# Fitting a minibinder to a helical face of a PRD domain-containing protein

A phenylalanine stood out at one end of the binding site, where side chains from the binder's first and third helices converged on its ring. It belonged to the target, a PRD domain-containing protein from Leuconostoc mesenteroides, and its partner was a minibinder of 82 residues. All structures and binding effects described here were predicted by computation, and none was measured.

Target sequence: MTQLIESALTLIRHDLLPDIDSSNLNYQRLIVHLRFFVDRLLDESHIQKGENSFDNVMSQHLSESLQKRYTSSYQCAQRVINYFEKQTKQKTGVNEQVYLTMHLQRIVDSSI

Starting binder sequence: DDDDDDEDDEDDEEKADKIAIKMALLLTKLMKKIFNKEPMEKLEKAYNKAQKYLKKHPDYLSPRQLVKIGDILEFVEEQMNR

Co-folded model of the target and the binder:
């Protein structure tokens, strides 16, 4: 758990948020979100139940728009997700890209 | 599976699915209005429409869906500066 989170934070600092650190409230919120995401990923039986029509609509309608509008956050989220999938040998739901991108962009928007 | 009561189980599950789809469509339209920098009046109308729909059907949305909907609406509020 801790090593996965630290590696993800290193990727995020490299790709997107080089100046974010542990004193920043948005950094703490990101850590909490990443822990929640890893916990869902390790819970195989519930990830496959993935809710489905709501999540599919969100991903289908927003993924391209997020990628175009928030390209850096989208690419960073993709690298984090790819890292987690490789380390856990689990697949994420298609919607996780959309939500992680939004969470990263909230931090970008609240930062300079 | 104890959903075999005399009340339309298939209708309730089908209804929940339709509500989740419409909620997601309302949220995606709202998000796209933000991306396109549409006027605040249109954003407020779309936001209020999504909020009204959520409040009309909360029992058909799962706890995970409600958390996701809340996160999206919070992001929208931050973008609207309200």
């Amino acid at each position: 758990m801790t090593q996965l989170i630290e590696s993800a934070l290193t990727l995020i600092r490299h790709d997107l948020l080089p100046d974010i650190d542990s004193s920043n409230l948005n950094y703490q919120r990101l850590i909490v979100h990443l822990r929640f995401f890893v916990d869902r990923l390790l819970d195989e039986s519930h990830i496959q139940k993935g809710e489905n029509s709501f999540d599919n609509v969100m991903s289908q309608h927003l993924s391209e728009s997020l990628q175009k509008r928030y390209t850096s956050s989208y690419q960073c989220a993709q690298r984090v997700i790819n890292y987690f999938e490789k380390q856990t040998k689990q697949k994420t739901g298609v919607n996780e890209q959309v939500y992680l991108t939004m969470h990263l962009q909230r931090i970008v928007d609240s930062s300079i | 599976d104890d959903d075999d009561d005399d009340e339309d189980d298939e209708d309730d599950e089908e209804k929940a699915d339709k509500i989740a789809i419409k909620m997601a469509l309302l949220l995606t339209k709202l998000m796209k209005k933000i991306f396109n920098k549409e006027p605040m009046e249109k954003l407020e109308k779309a936001y209020n429409k999504a909020q009204k729909y959520l409040k009309k059907h909360p029992d058909y949305l799962s706890p995970r869906q409600l958390v996701k909907i809340g996160d999206i609406l919070e992001f929208v509020e931050e973008q609207m500066n309200r």

That phenylalanine was Phe54. From there, the binder's helix 1 followed a largely nonpolar strip of the target through Val57, Met58 and Leu62 to Tyr70. Helix 3 reached across to the target's Tyr99, Met102 and Arg106. Each candidate was made from the running best, initially the starting design, and compared with it.

## 1. E74D

Shortening a glutamate in helix 3 with E74D left the ranking about the same. The binder's Glu74 had formed a salt bridge with the target's Arg106, which aspartate scarcely reached. The bridge therefore seemed to contribute little, and the starting design remained the running best.

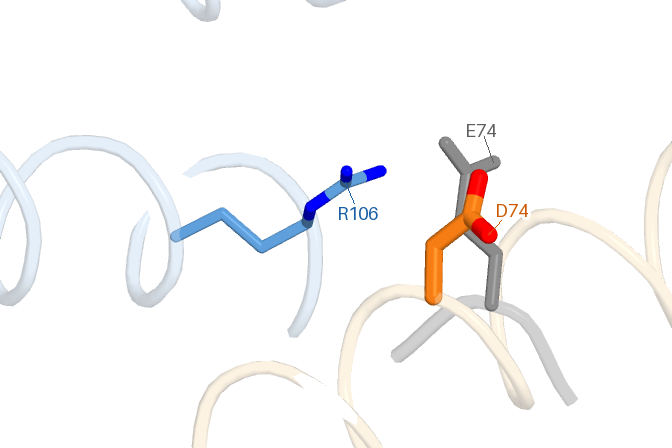
E74D beside the target's Arg106, with the old side chain in gray, the new one in orange and the target residue in blue. In every panel, a dashed line is a polar contact in that particular model; the text follows the consensus of the predictions, so the two can differ.

## 2. F35N

The candidate carrying F35N, in helix 1, was predicted to bind more weakly and was dropped. Phenylalanine had rested against the target's Ser65, Leu66, Arg69 and Tyr70, whereas asparagine kept only Arg69. The small polar amide probably left too much nonpolar surface uncovered, despite a new hydrogen bond from the binder's Gln79 to Tyr70.

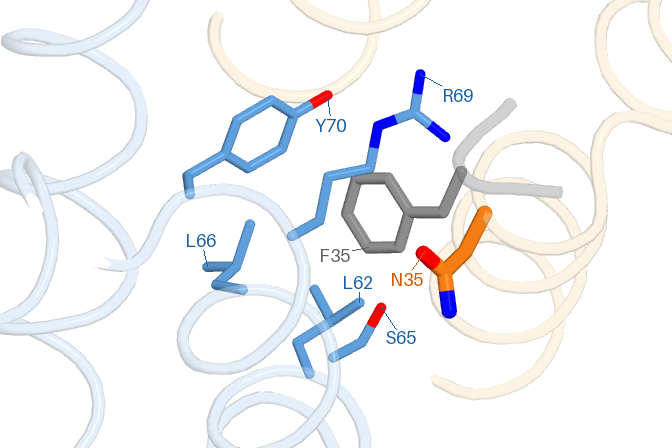
F35N among the target's Leu62, Ser65, Leu66, Arg69 and Tyr70.

## 3. L25Q and I72L

Combining L25Q in helix 1 with I72L in helix 3 brought a predicted loss. The binder's Leu25 had covered the target's Val57 and His61, but glutamine only grazed Val57. Leucine at position 72 retained isoleucine's contacts with the target's Met58 and Met102 and added Tyr99. Poorer packing at position 25 was a plausible cause, although the mutations were not separated. Neither was kept.

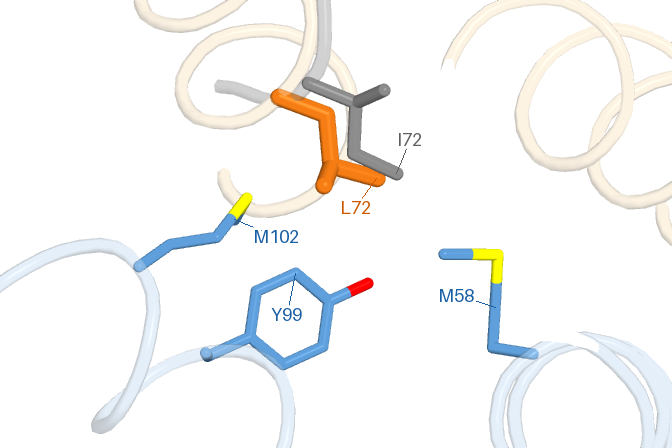
I72L with the target's Met58, Tyr99 and Met102.

## 4. D71P

With D71P in helix 3, predicted binding was essentially unchanged, and the running best stood. Proline leaned on the target's His103, which aspartate had hardly met. Elsewhere, the binder's Lys32 lost its hydrogen bond to the backbone of the target's His61, and the binder's Ile72 left the target's Met58. These losses, or the strain proline tends to put on a helix, may have offset the new contact.

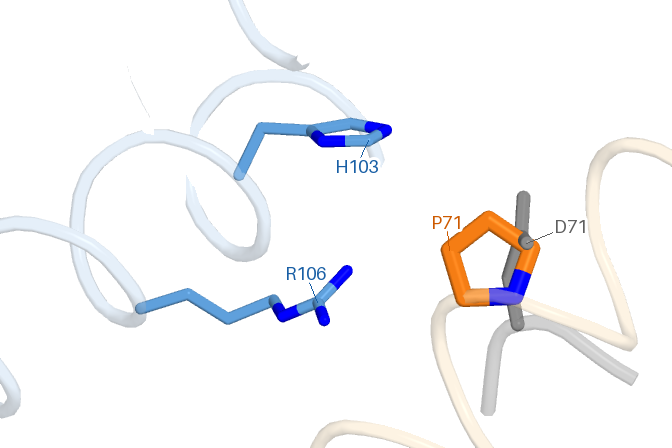
D71P near the target's His103 and Arg106.

## 5. A24W

A24W put tryptophan into helix 1, and the candidate ranked lower. Alanine had nestled among the target's Phe54, Val57 and Met58, and the indole exchanged Val57 for Asp55. The binder's Asp17 and Ile21 also lost hold of the target's Ser53, as did its Leu25 of Val57. The bulky ring apparently disturbed the seating of the helix, and alanine stayed.

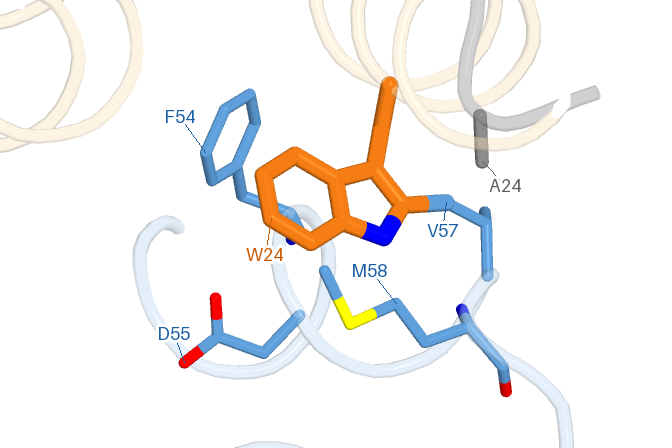
A24W beside the target's Phe54, Asp55, Val57 and Met58.

## 6. A24M and N36Q

A24M and N36Q, both in helix 1, produced a large predicted loss and were discarded. Methionine met the same target residues as alanine, while position 36 made no lasting contact in either form. Some contacts appeared elsewhere, but the binder's Asp17, Leu25 and Leu27 parted from the target's Ser53, His61 and Phe54, respectively. Crowding at position 24 would fit the tryptophan result, though an effect of N36Q could not be excluded.

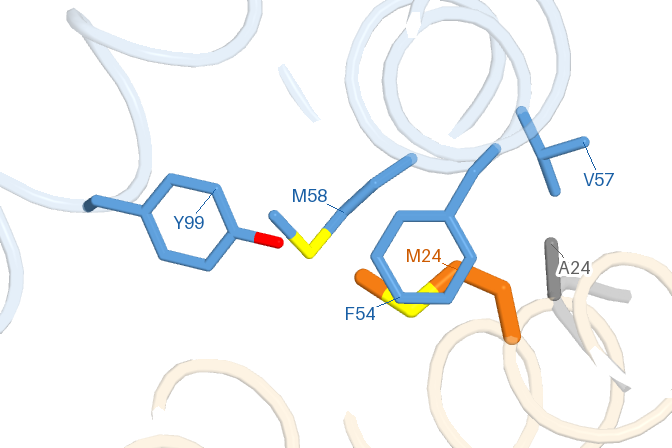
A24M with the target's Phe54, Val57, Met58 and Tyr99.

## 7. A24Y and T28L

The candidate pairing A24Y with T28L in helix 1 ranked far lower and was set aside. The binder's Ala24 had faced the target's Phe54, Val57 and Met58, and its Thr28 had faced Met58, His61 and Leu62. No reliable bound arrangement emerged, so the new contacts could not be read. Enlarging residues on successive turns may have prevented the helix from lying close to the target.

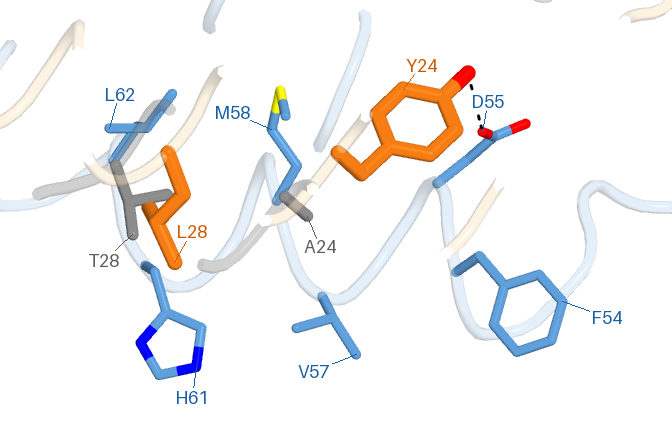
A24Y and T28L with target residues including Phe54, Met58, His61 and Leu62.

## 8. L25I and L27V

With L25I and L27V in helix 1, the modelled interface deteriorated sharply, so both leucines were retained. The binder's Ile25 lost the target's His61 and merely brushed Val57, while its Val27 touched Met58 instead of Phe54. Isoleucine and valine branch closer to the backbone than leucine, which suggested that shape and reach mattered beyond hydrophobicity. How the loss divided between the mutations was unclear.

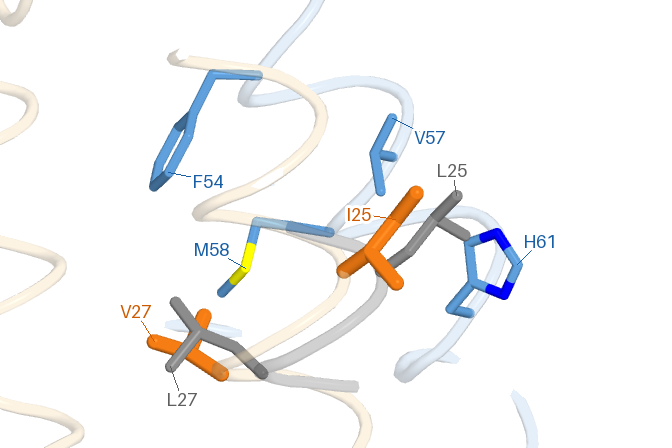
L25I and L27V alongside the target's Phe54, Val57, Met58 and His61.

## 9. T28V and K68R

The candidate joining T28V in helix 1 to K68R in helix 3 was predicted to bind more tightly and became the running best. Valine kept threonine's contacts with the target's Met58, His61 and Leu62, replacing a hydroxyl with a methyl in mostly nonpolar surroundings.

At position 68, lysine had touched the target's Phe54 and Tyr99 and paired with Asp55. Arginine gave up Phe54, kept the others and added a salt bridge to Glu96, although it approached the target's positively charged Arg40. A better nonpolar match, broader charge pairing or both could have explained the gain.

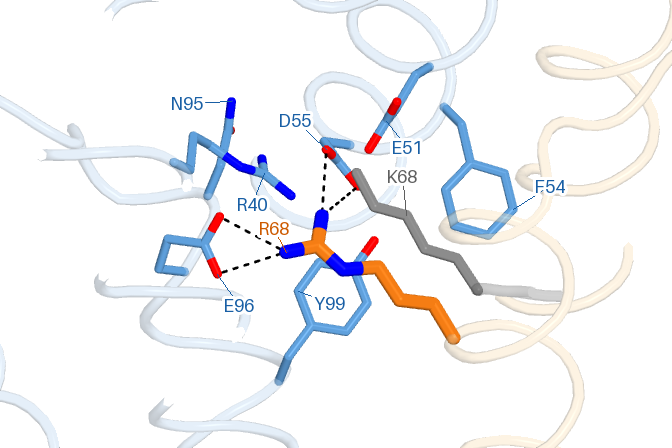
K68R among target residues including Arg40, Phe54, Asp55, Glu96 and Tyr99.

## 10. L27V

Applied alone to the new running best, L27V ranked lower and was not adopted. In this background, the helix 1 leucine reached both Phe54 and Met58 of the target, but valine reached only Met58. The shorter side chain thus carried a predicted cost of its own, probably because it no longer helped bury the aromatic ring.

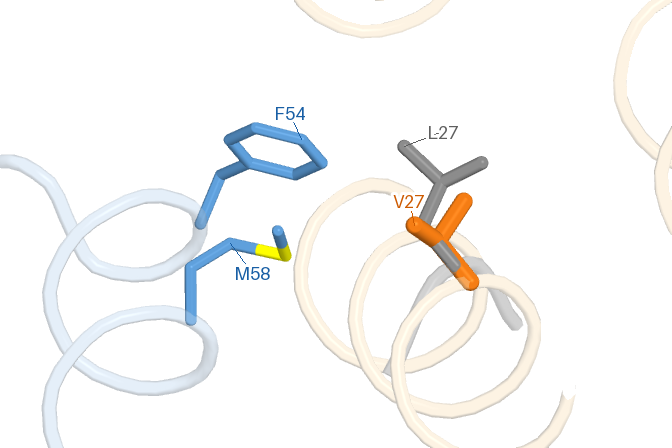
L27V next to the target's Phe54 and Met58.

## 11. E78K

Reversing a charge in helix 3 with E78K led to a predicted loss. Glutamate had formed a salt bridge with the target's Arg106, whereas lysine found no stable partner. The binder's Arg82 also lost its bridge to the target's Asp109. An acid appeared better suited to the neighbourhood of Arg106, and Glu78 stayed in the binder.

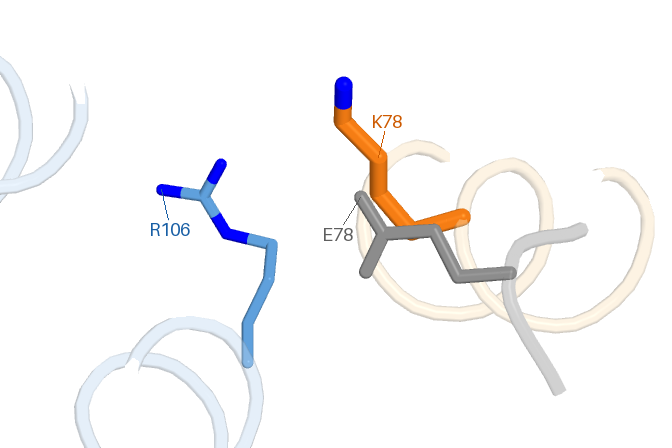
E78K near the target's Arg106.

## 12. Q65E

Q65E, early in helix 3, made no appreciable difference to the ranking and was not carried forward. Glutamine had touched the target's Glu51 and hydrogen-bonded to the backbone of Gly50, while glutamate lay against Phe54. The binder's Arg64 gained a salt bridge to the target's Asp55 as its Arg82 lost one to Asp109, so the changes may have cancelled.

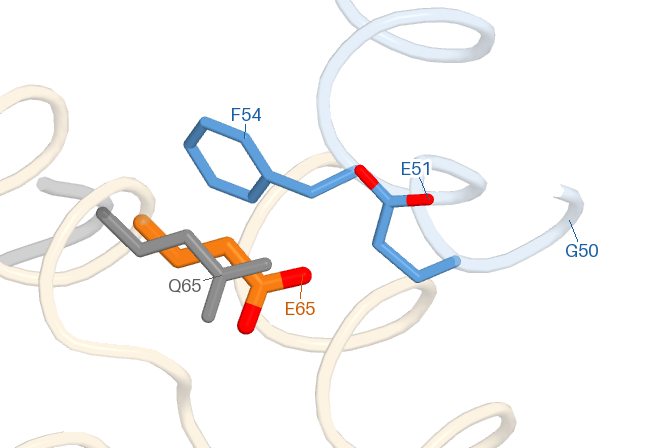
Q65E with the target's Gly50, Glu51 and Phe54.

## 13. D71L

When D71L was introduced into helix 3, the modelled interface improved, and the mutation joined T28V and K68R in the running best. Aspartate had touched and hydrogen-bonded to the target's His103 in this background. Leucine gave up that bond but spread across Tyr99, Met102 and His103. The wider nonpolar coverage was the likely benefit, since proline, tried in the earlier background, had reached only His103 and brought no gain.

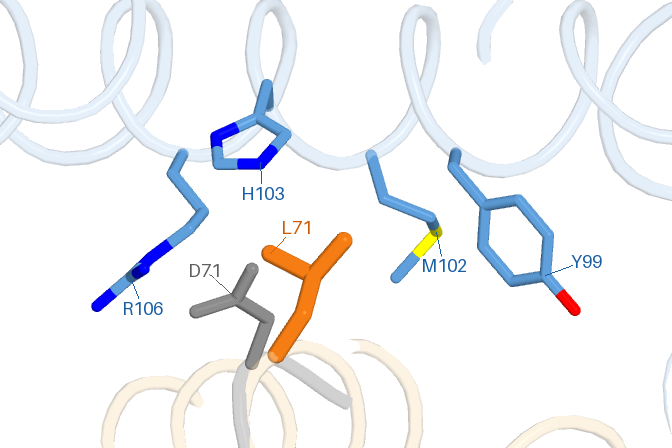
D71L beside the target's Tyr99, Met102, His103 and Arg106.

## 14. F35L

The helix 1 mutation F35L ranked about level with the running best, which stayed as it was. Leucine preserved phenylalanine's contacts with the target's Ser65, Leu66, Arg69 and Tyr70. Set beside the asparagine result, this suggested that the position needed a sizeable hydrophobic group, though not necessarily an aromatic one.

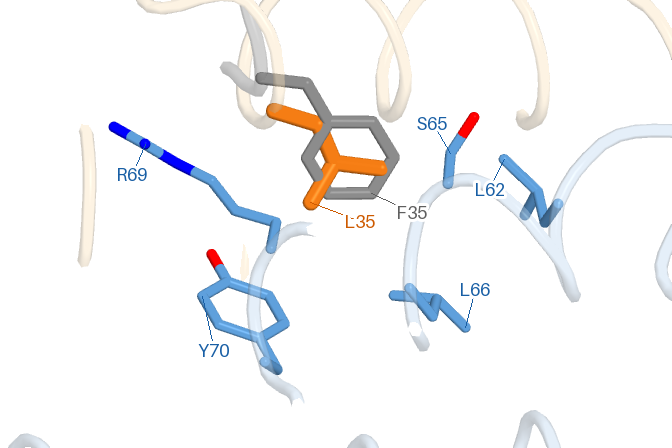
F35L among the target's Leu62, Ser65, Leu66, Arg69 and Tyr70.

## 15. E74D

E74D was tried on the updated helix 3, and predicted binding again held steady. As before, aspartate fell short of the salt bridge that glutamate made with the target's Arg106. The binder's Glu78 still paired with that arginine, perhaps making the bridge from position 74 dispensable. The mutation was not retained.

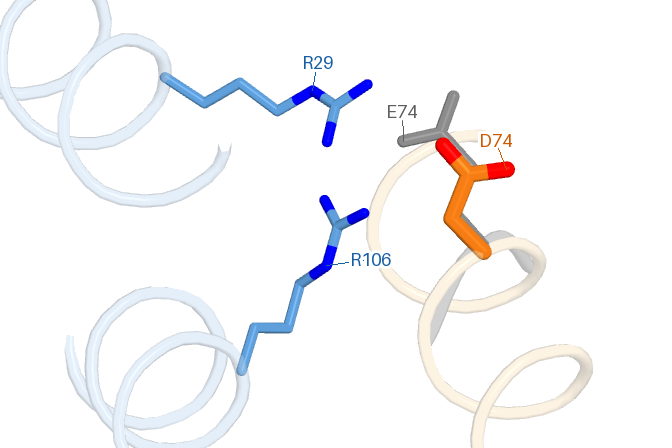
E74D with the target's Arg29 and Arg106.

## 16. M23Q

The candidate bearing M23Q in helix 1 was predicted to bind much more weakly and was rejected. Methionine had only skimmed the target's Phe54, and glutamine made fuller contact with it, although the binder's Leu27 lost touch with the target's Met58. These contacts did not explain so large a loss. Methionine may have been supporting the binder's own fold.

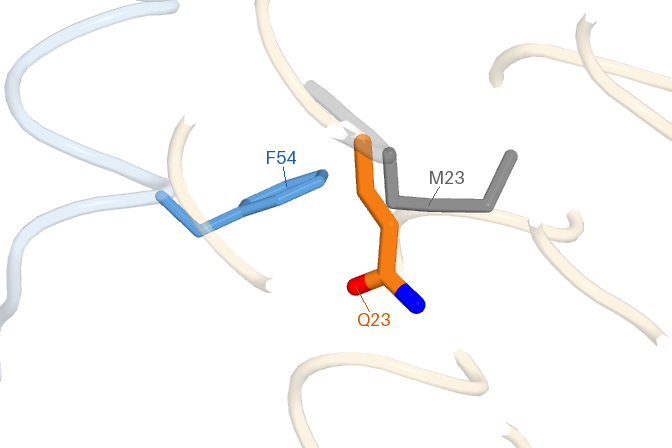
M23Q beside the target's Phe54.

## The final design and what the target favored

The overall best was candidate 13, which carried T28V, K68R and D71L. It ranked far higher than the starting design, and its interface was predicted with confidence.

Final binder sequence: DDDDDDEDDEDDEEKADKIAIKMALLLVKLMKKIFNKEPMEKLEKAYNKAQKYLKKHPDYLSPRQLVRIGLILEFVEEQMNR

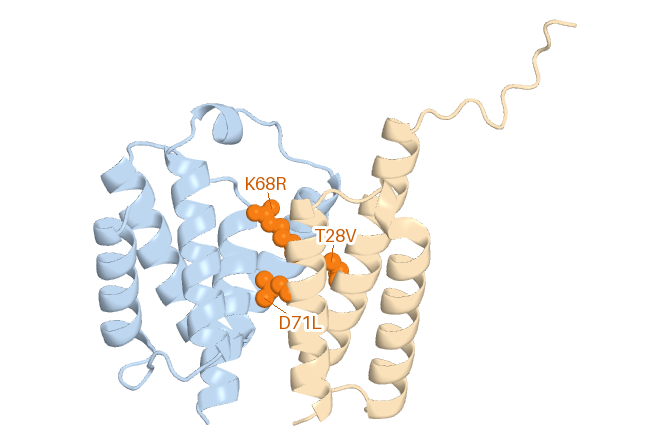
The whole final complex, with the target in pale blue, the binder in pale orange and the side chains changed from the start as orange spheres.

Along helix 1, the predictions favored a closely fitted nonpolar face against the target's strip from Phe54 to Tyr70. This meant a small alanine at binder position 24, leucine's reach at 27, and phenylalanine or leucine at 35. The binder's Leu25 and Val28 also belonged to this face, although those positions were only changed alongside others. Its Met23 was worth preserving despite scant contact with the target.

Along helix 3, they favored a hydrophobic middle flanked by complementary charges. Leucine at binder position 71 covered the target's Tyr99, Met102 and His103, next to the binder's Ile72 and Phe75. On one side, arginine at 68, which arrived together with Val28, paired with the target's Asp55 and Glu96. On the other, glutamate at 78 paired with Arg106. Positions 65 and 74 tolerated the modest changes tried.

The changes to avoid, according to the predictions, were bulk at position 24, polar amides in place of the hydrophobic residues at 23, 35 and possibly 25, a shorter side chain at 27, and a positive charge at 78.